# Reading an antibody interface, edit by edit

The target was a polymerase nucleotidyl transferase domain-containing protein.

Target sequence: MLTHDLIQAAVQKLVALAHPTRVILFGSYARGEAGEDSDIDLLVVEPRVENRGAEMVRLRRAIGRVGTGVDVLVYSEEEVARRGQVPGTVIYWALREGKTLYDARA

Starting antibody Fv, with heavy and light chains each numbered sequentially: VH: QVQLVQSGAEVKKPGASVKVSCKASGYTSRYVFTNWMRQAPGQGLEWMGWIDKTYAKKKYADKFQGRVTFTLDTSISTAYMELSRLRSDDTAVYYCARNDMDEGVVEYWGQGTLVTVSS VL: DVVMTQSPLSLPVTLGQPASISCRSSQSLEVSEEDIYLHWYLQKPGQSPQLLIYKASNRASGVPDRFSGSGSGTDFTLKISRVEAEDVGVYYCMQAIQFPLTFGQGTKLEIK

Computed backbone of the complex, before any changes:
Amino acid sequence: MLTHDLIQAAVQKLVALAHPTRVILFGSYARGEAGEDSDIDLLVVEPRVENRGAEMVRLRRAIGRVGTGVDVLVYSEEEVARRGQVPGTVIYWALREGKTLYDARA
Amino acid sequence: QVQLVQSGAEVKKPGASVKVSCKASGYTSRYVFTNWMRQAPGQGLEWMGWIDKTYAKKKYADKFQGRVTFTLDTSISTAYMELSRLRSDDTAVYYCARNDMDEGVVEYWGQGTLVTVSS
Amino acid sequence: DVVMTQSPLSLPVTLGQPASISCRSSQSLEVSEEDIYLHWYLQKPGQSPQLLIYKASNRASGVPDRFSGSGSGTDFTLKISRVEAEDVGVYYCMQAIQFPLTFGQGTKLEIK
Repeated sequence: MLTHDLIQAAVQKLVALAHPTRVILFGSYARGEAGEDSDIDLLVVEPRVENRGAEMVRLRRAIGRVGTGVDVLVYSEEEVARRGQVPGTVIYWALREGKTLYDARA
Repeated sequence: QVQLVQSGAEVKKPGASVKVSCKASGYTSRYVFTNWMRQAPGQGLEWMGWIDKTYAKKKYADKFQGRVTFTLDTSISTAYMELSRLRSDDTAVYYCARNDMDEGVVEYWGQGTLVTVSS
Repeated sequence: DVVMTQSPLSLPVTLGQPASISCRSSQSLEVSEEDIYLHWYLQKPGQSPQLLIYKASNRASGVPDRFSGSGSGTDFTLKISRVEAEDVGVYYCMQAIQFPLTFGQGTKLEIK
């Protein structure tokens, strides 16, 4: 299965499970620099997040492996707005170098 | 219970290079920056730059641009800083420090590596 | 670059008395009331820096409650309600809102 197809399948599951406002691919796959041991890194932005840790575990388990490891970060829209301006955060780099794969507002 | 363990002290002559290692253990997060700082004897702290594996990014402070190189060996959880064309005013303790990217906070520091540059 | 200015640079204190250290930044470090990218570190003699206060007012794990931080925008304060012998060292404020990361000059706290 092609890498694009694997990522798209993961995104489809995330949209169905989390009803996010956005799903953003970041990290090595977004840069086209993924190696054999690279994980797919996805930022899932939800309208509200009650328990980030539990939500991340839920989504990671539901996706499983799609030919390689998939890592999922979950943040609320508010958290993204606050932290997306600070270079020392993962959100800052995901927004600036990531590729938006799903946007409920578009 | 994060631990950052750095390589031992080094004595170098002007014009040489030094490579300092920083091995991390106890980390569970994949999203961390490794910062490098230095502190000349009796002086304050100075940021040299950072390196990150997730984004394959490096940033060097302008003062060190062209003389410093950061690398990672992720198989052994080790970051490296190499400073070339050493001068006597590069004598300092060199620290690695890691931030948790969730909070944007530089939280954990290595024990420091004294580099002495003398003729 | 964000310039960080500490005062005082030397702070002799009698044991059991309060101490206060000021830090001022050349630009606002506040993104929101909860996201203020100003951190405080203590470097005890012969040791590496250790985090005391993060995001202006939050104590790091294991830090005694006699340490408190406050401030917003460009003006920040670290307070020690009752100085103990183990508090001796150099205190640094650091901004993390943008690169390069920059530190204050340091405040050397000593027991009189």

Every structure and binding effect described here was predicted by computation rather than measured.

## 1. Heavy T54->H

Heavy T54->H was expected to leave the complex about as strong as before. In CDR-H2, the threonine had made a backbone hydrogen bond with target R31, whereas histidine bonded to target D71. Heavy F33 gained packing against target V90, but heavy Y55 lost its packing and hydrogen bond there, and heavy R30 came near the like-charged target R60. Gains and losses plausibly cancelled. The starting antibody remained the working design.

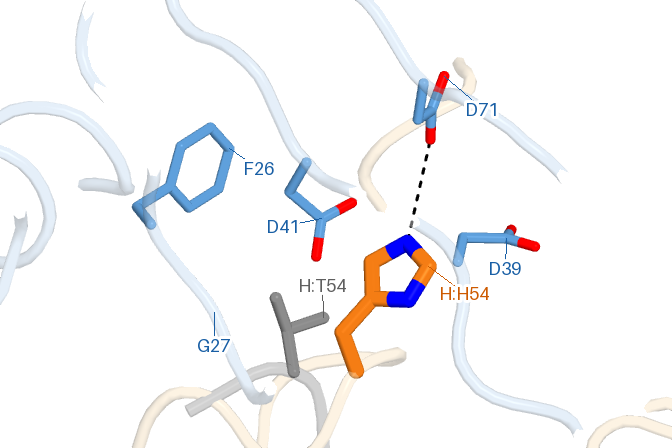
Heavy T54->H near target F26, G27, D39, D41 and D71, with the old side chain gray, the new one orange and target residues blue. In every panel, a dashed line is a polar contact in that particular model; a bond that most other predictions lack is treated as absent in the text.

## 2. Heavy G104->N

With heavy G104->N present, the binder's predicted hold on the target tightened greatly. The CDR-H3 glycine had only grazed target G88 and T89, but asparagine packed against target G88. Heavy M101 also gained a backbone-to-backbone hydrogen bond with target V90, and heavy T54 settled against target F26. The added side chain may have helped seat CDR-H3 along the target loop. The edit was carried forward.

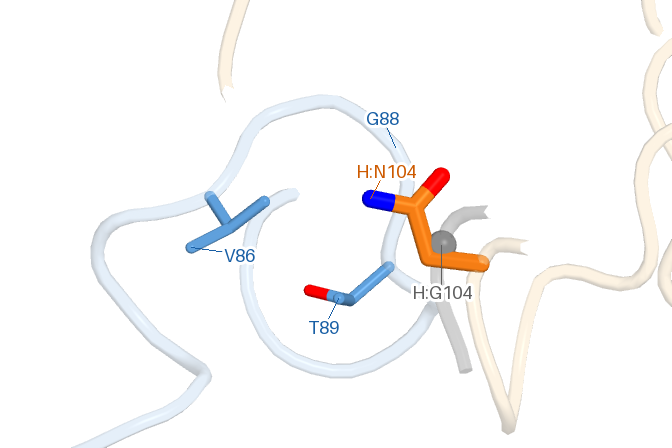
Heavy G104->N with target V86, G88 and T89.

## 3. Heavy R30->K

There was reason to expect that heavy R30->K made binding neither stronger nor weaker. This CDR-H1 arginine had formed salt bridges with target D39, D41 and D71. Lysine preserved them and gave up only the packing against target D71, suggesting that positive charge mattered more than exact shape. The working design kept arginine.

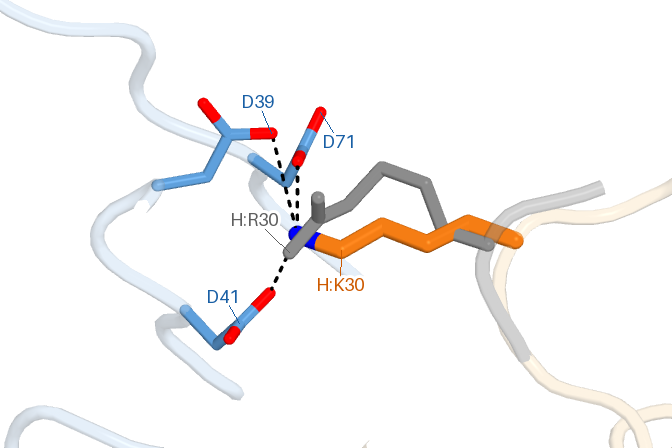
Heavy R30->K beside target D39, D41 and D71.

## 4. Heavy Y31->W/light F99->T

For heavy Y31->W/light F99->T, predicted affinity declined from that of the working design. Heavy Y31 in CDR-H1 had rested against target F26, D41, D71, L73 and V90, hydrogen-bonding to the aspartates. Tryptophan, which is larger and has no hydroxyl, retained only target F26. In CDR-L3, light F99 had packed against target P87, which threonine scarcely reached.

Elsewhere, heavy W50 shifted from target W93 to P87 and G88, while heavy F33 picked up target W93. Heavy T54 left target F26, and heavy Y55 lost its bond to the backbone of target V90. The bulkier ring may have disturbed its neighbours, but neither edit was tested alone. Both were dropped.

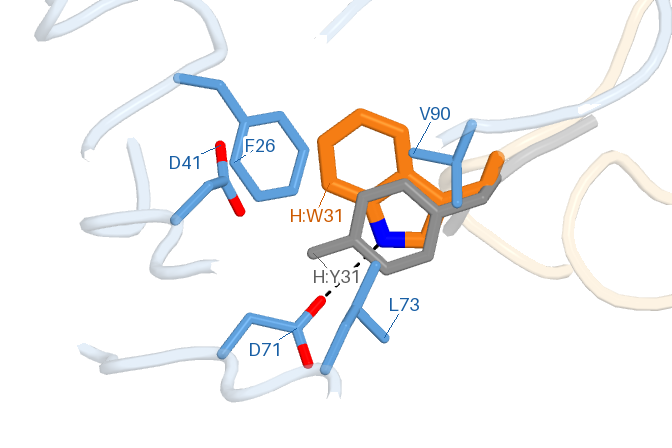
Heavy Y31->W among target F26, D41, D71, L73 and V90.

## 5. Heavy K53->Q/heavy N104->T

The takeaway for heavy K53->Q/heavy N104->T was that predicted binding deteriorated sharply. Heavy K53 in CDR-H2 had only brushed target R31, while heavy N104 had packed against target G88. The mutant could not be placed reliably on the target, so its contacts were unknown. Given mutant 2, losing the asparagine was a plausible cause, although the glutamine could have contributed. Neither edit was kept.

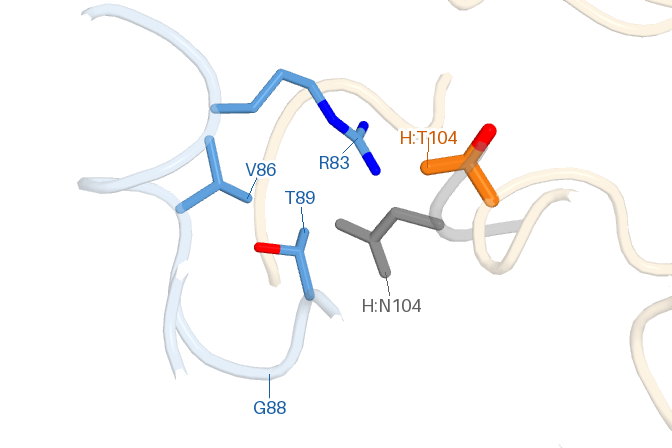
Heavy N104->T with target R83, V86, G88 and T89.

## 6. Heavy F33->Y

Heavy F33->Y was expected to weaken the complex. The CDR-H1 ring still lay against target G88, and tyrosine added hydrogen bonds to that residue's backbone and to target W93. Heavy N104 also bonded to the backbone of target P87. However, packing disappeared between heavy W50 and target W93, heavy T54 and target F26, and heavy Y55 and target V90. Interface hydrogen bonds replace bonds to water, so their net gain may have been too small to repay that loss. Phenylalanine stayed.

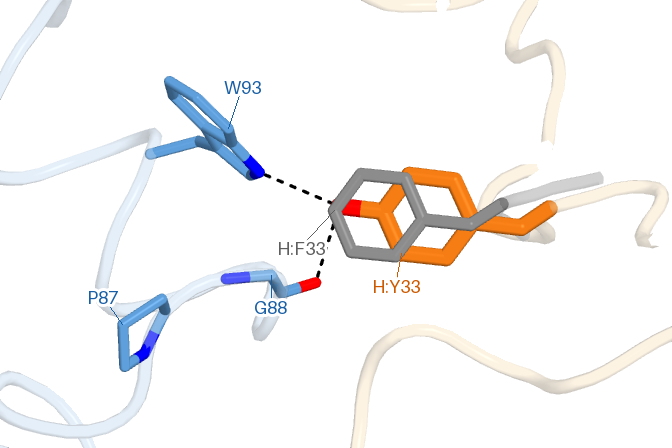
Heavy F33->Y beside target P87, G88 and W93.

## 7. Light I97->Y

With light I97->Y in place, the modelled hold on the target stayed about the same. Isoleucine in CDR-L3 had made only glancing contact with target V86 and P87. Tyrosine packed against target V86, but the extra contact apparently added little, and the edit was not retained.

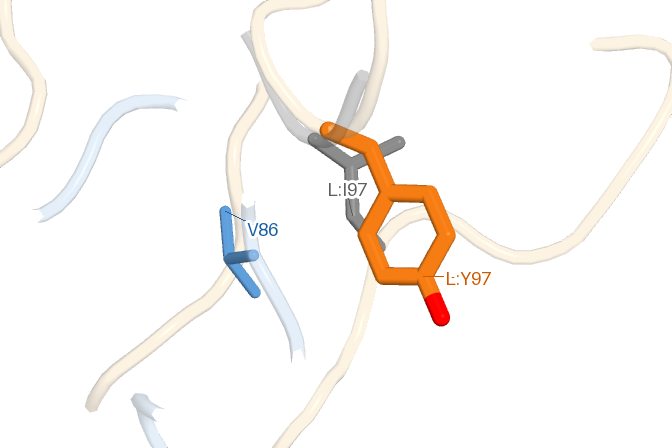
Light I97->Y next to target V86.

## 8. Heavy F33->Y/heavy N99->P

There was reason to expect that heavy F33->Y/heavy N99->P made binding much weaker. Heavy F33 had packed against target G88, which heavy N99 in CDR-H3 touched only lightly. No trustworthy model of the new complex emerged. Tyrosine alone had done less harm in the same background, so proline probably added to the damage, perhaps by restricting the loop's backbone. Both edits were discarded.

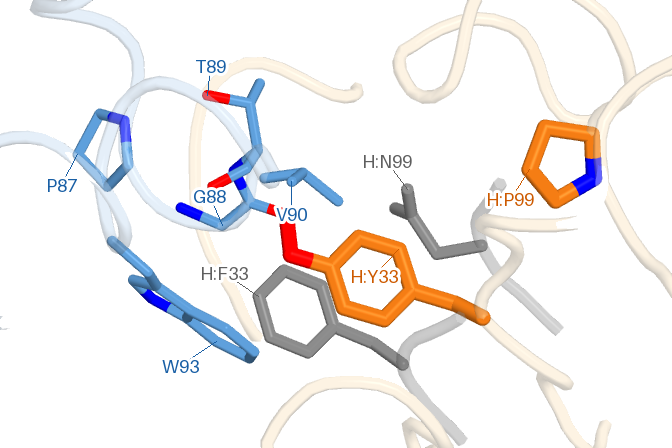
Heavy F33->Y/heavy N99->P with target P87, G88, T89, V90 and W93.

## 9. Heavy Y55->F

For heavy Y55->F, computed affinity improved over the working design. The CDR-H2 tyrosine had packed against target F26, V90 and W93 and hydrogen-bonded to the backbone of target V90 and A94. Phenylalanine gave up those bonds, kept the packing and extended it to target A94 and E97. Without the hydroxyl, the ring probably fitted this largely nonpolar surface more closely. The edit joined the working design.

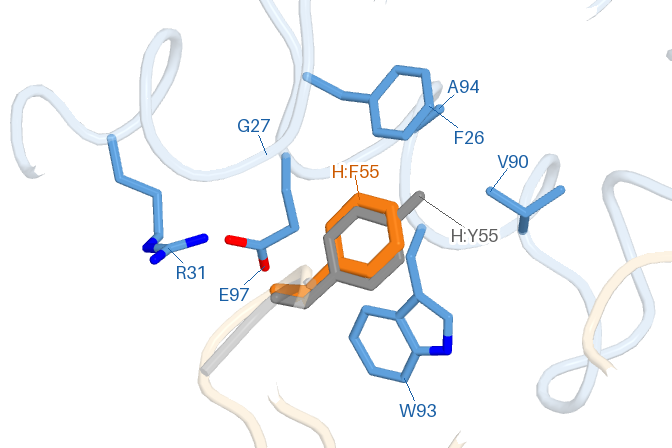
Heavy Y55->F among target F26, G27, R31, V90, W93, A94 and E97.

## 10. Heavy M101->I

The lesson of heavy M101->I was that modelled binding deteriorated severely. Methionine in CDR-H3 had lain against target T89 and V90, with its backbone hydrogen-bonded to that of target V90. Isoleucine made no consistent contact with the target. Both side chains are hydrophobic, but isoleucine is shorter and branches next to the backbone, which may have prevented the same close approach. Methionine was retained.

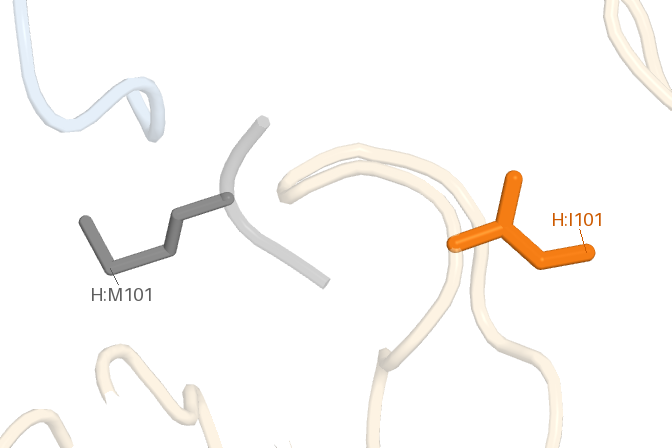
Heavy M101->I, with the old binder superimposed on the new pose.

## 11. Heavy D52->M/heavy N99->Q

Heavy D52->M/heavy N99->Q was expected to strengthen the complex. The CDR-H2 aspartate had lacked any lasting target contact, whereas methionine reached target W93. Glutamine, like the asparagine before it, only skimmed target G88. Heavy M101 gained packing against target W93, as did light F99 against target G88. Target D71 gained a hydrogen bond from heavy Y31 but lost its packing with heavy R30.

Better nonpolar cover for target W93 was a reasonable explanation, though the effects of the two edits could not be separated. Both were carried forward.

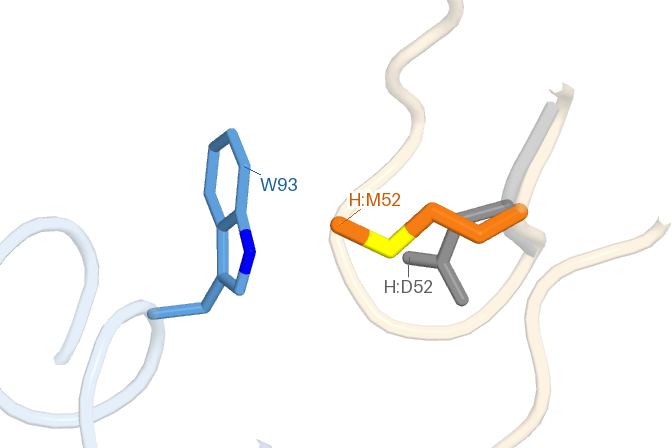
Heavy D52->M beside target W93.

## 12. Heavy R30->K/light F99->E

With heavy R30->K/light F99->E present, the predicted grip on the target changed little. Lysine kept the salt bridges to target D41 and D71 but lost target D39. Glutamate hardly reached target P87, where phenylalanine had covered both it and target G88. Heavy Y31 also lost its bond to target D71. The contacts did not explain why these losses were tolerated. The working design stayed as it was.

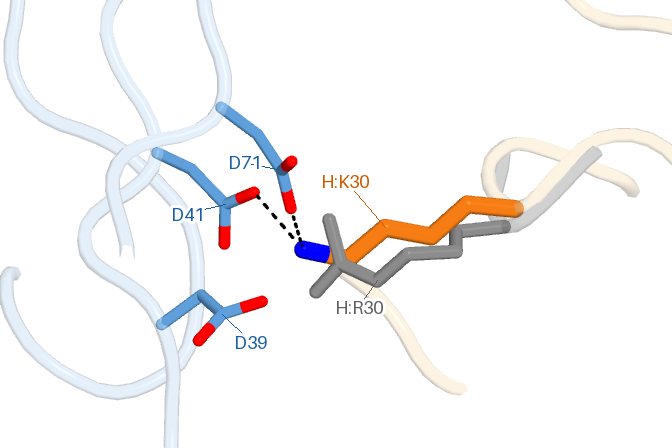
Heavy R30->K with target D39, D41 and D71.

## 13. Heavy Y31->Q

There was reason to expect that heavy Y31->Q left binding about as strong. Tyrosine had packed against target F26, D41 and L73 and hydrogen-bonded to target D41 and D71. Glutamine kept the bond to target D71 and lay against target V90 instead. An aromatic ring therefore seemed dispensable here, but the edit was not adopted.

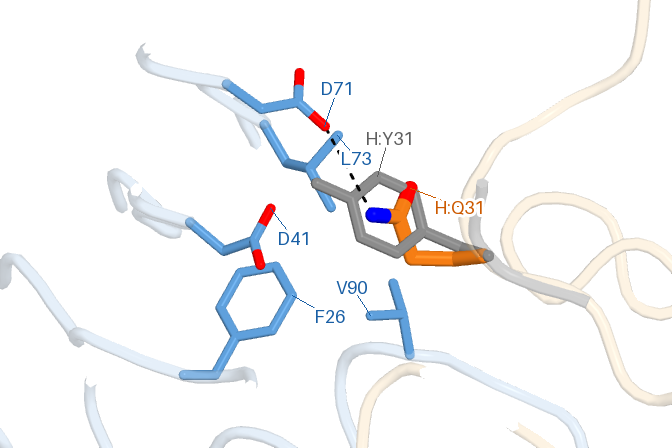
Heavy Y31->Q among target F26, D41, D71, L73 and V90.

## 14. Heavy D100->T

For heavy D100->T, computed affinity showed no real departure from the working design. Both residues at this CDR-H3 position merely grazed target G88. Nearby, heavy D102 lost its salt bridge to target R52, its hydrogen bond to target Y75 and its backbone hydrogen bond to target R83. Why this cost so little was unclear from the contacts. Aspartate stayed.

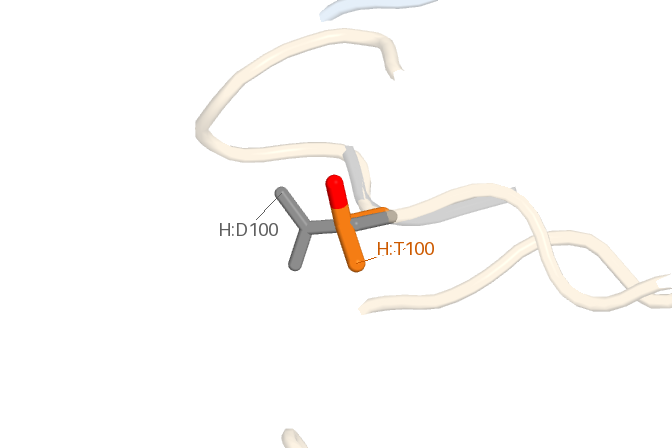
Close-up of heavy D100->T.

## 15. Light S32->F

The takeaway for light S32->F was that predicted binding held steady. Serine in CDR-L1 had both packed against and hydrogen-bonded to target R82. Phenylalanine kept only the packing, with its larger surface perhaps offsetting the lost bond. The edit was left out.

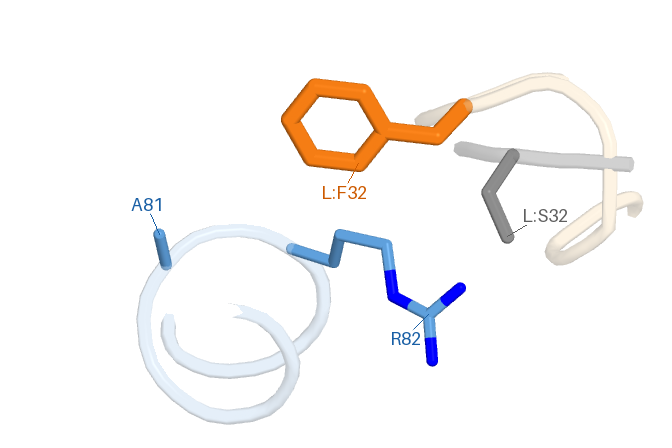
Light S32->F beside target A81 and R82.

## The final design

The best design overall was mutant 11, which differed from the start by heavy D52->M/Y55->F/N99->Q/G104->N. It was predicted to bind far better than the starting antibody, and its interface was modelled with confidence.

Final sequence: VH: QVQLVQSGAEVKKPGASVKVSCKASGYTSRYVFTNWMRQAPGQGLEWMGWIMKTFAKKKYADKFQGRVTFTLDTSISTAYMELSRLRSDDTAVYYCARQDMDENVVEYWGQGTLVTVSS VL: DVVMTQSPLSLPVTLGQPASISCRSSQSLEVSEEDIYLHWYLQKPGQSPQLLIYKASNRASGVPDRFSGSGSGTDFTLKISRVEAEDVGVYYCMQAIQFPLTFGQGTKLEIK

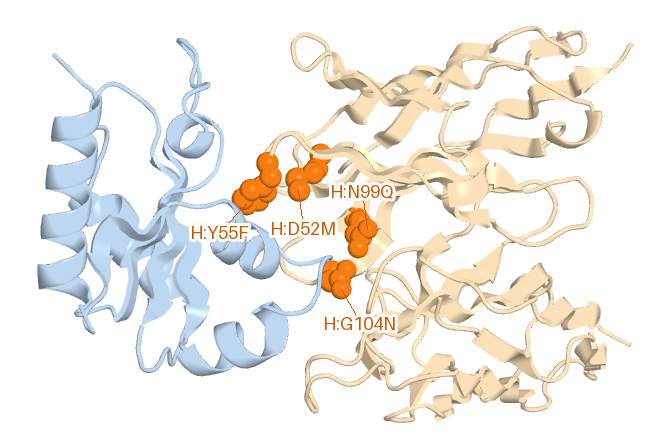
The whole final complex, with the target pale blue, the binder pale orange and side chains that differ from the start shown as orange spheres.

## What this target wanted from a binder

Around target F26, V90 and W93, the predictions favored nonpolar packing. Phenylalanine outperformed tyrosine at heavy 55, and also at heavy 33 beside target G88. Heavy W50 and M52 covered target W93, although methionine was tested only together with heavy Q99. Along the target loop from G88 to V90, the predictions favored asparagine over glycine at heavy 104 and flexible methionine over isoleucine at heavy 101.

Complementary charges surrounded this core. Arginine or lysine at heavy 30 suited the target's aspartate cluster, with hydrogen-bonding tyrosine or glutamine at heavy 31. Heavy K57 paired with target E97, while heavy D102 and light D35 met target arginines, though these positions were never edited. Light 32, light 97 and heavy 100 tolerated the replacements tried without a predicted gain.

The predictions argued against adding ring hydroxyls at heavy 33 or 55, and against isoleucine at heavy 101. On the less certain evidence of paired edits, they also disfavored proline at heavy 99, tryptophan at heavy 31 and threonine at heavy 104.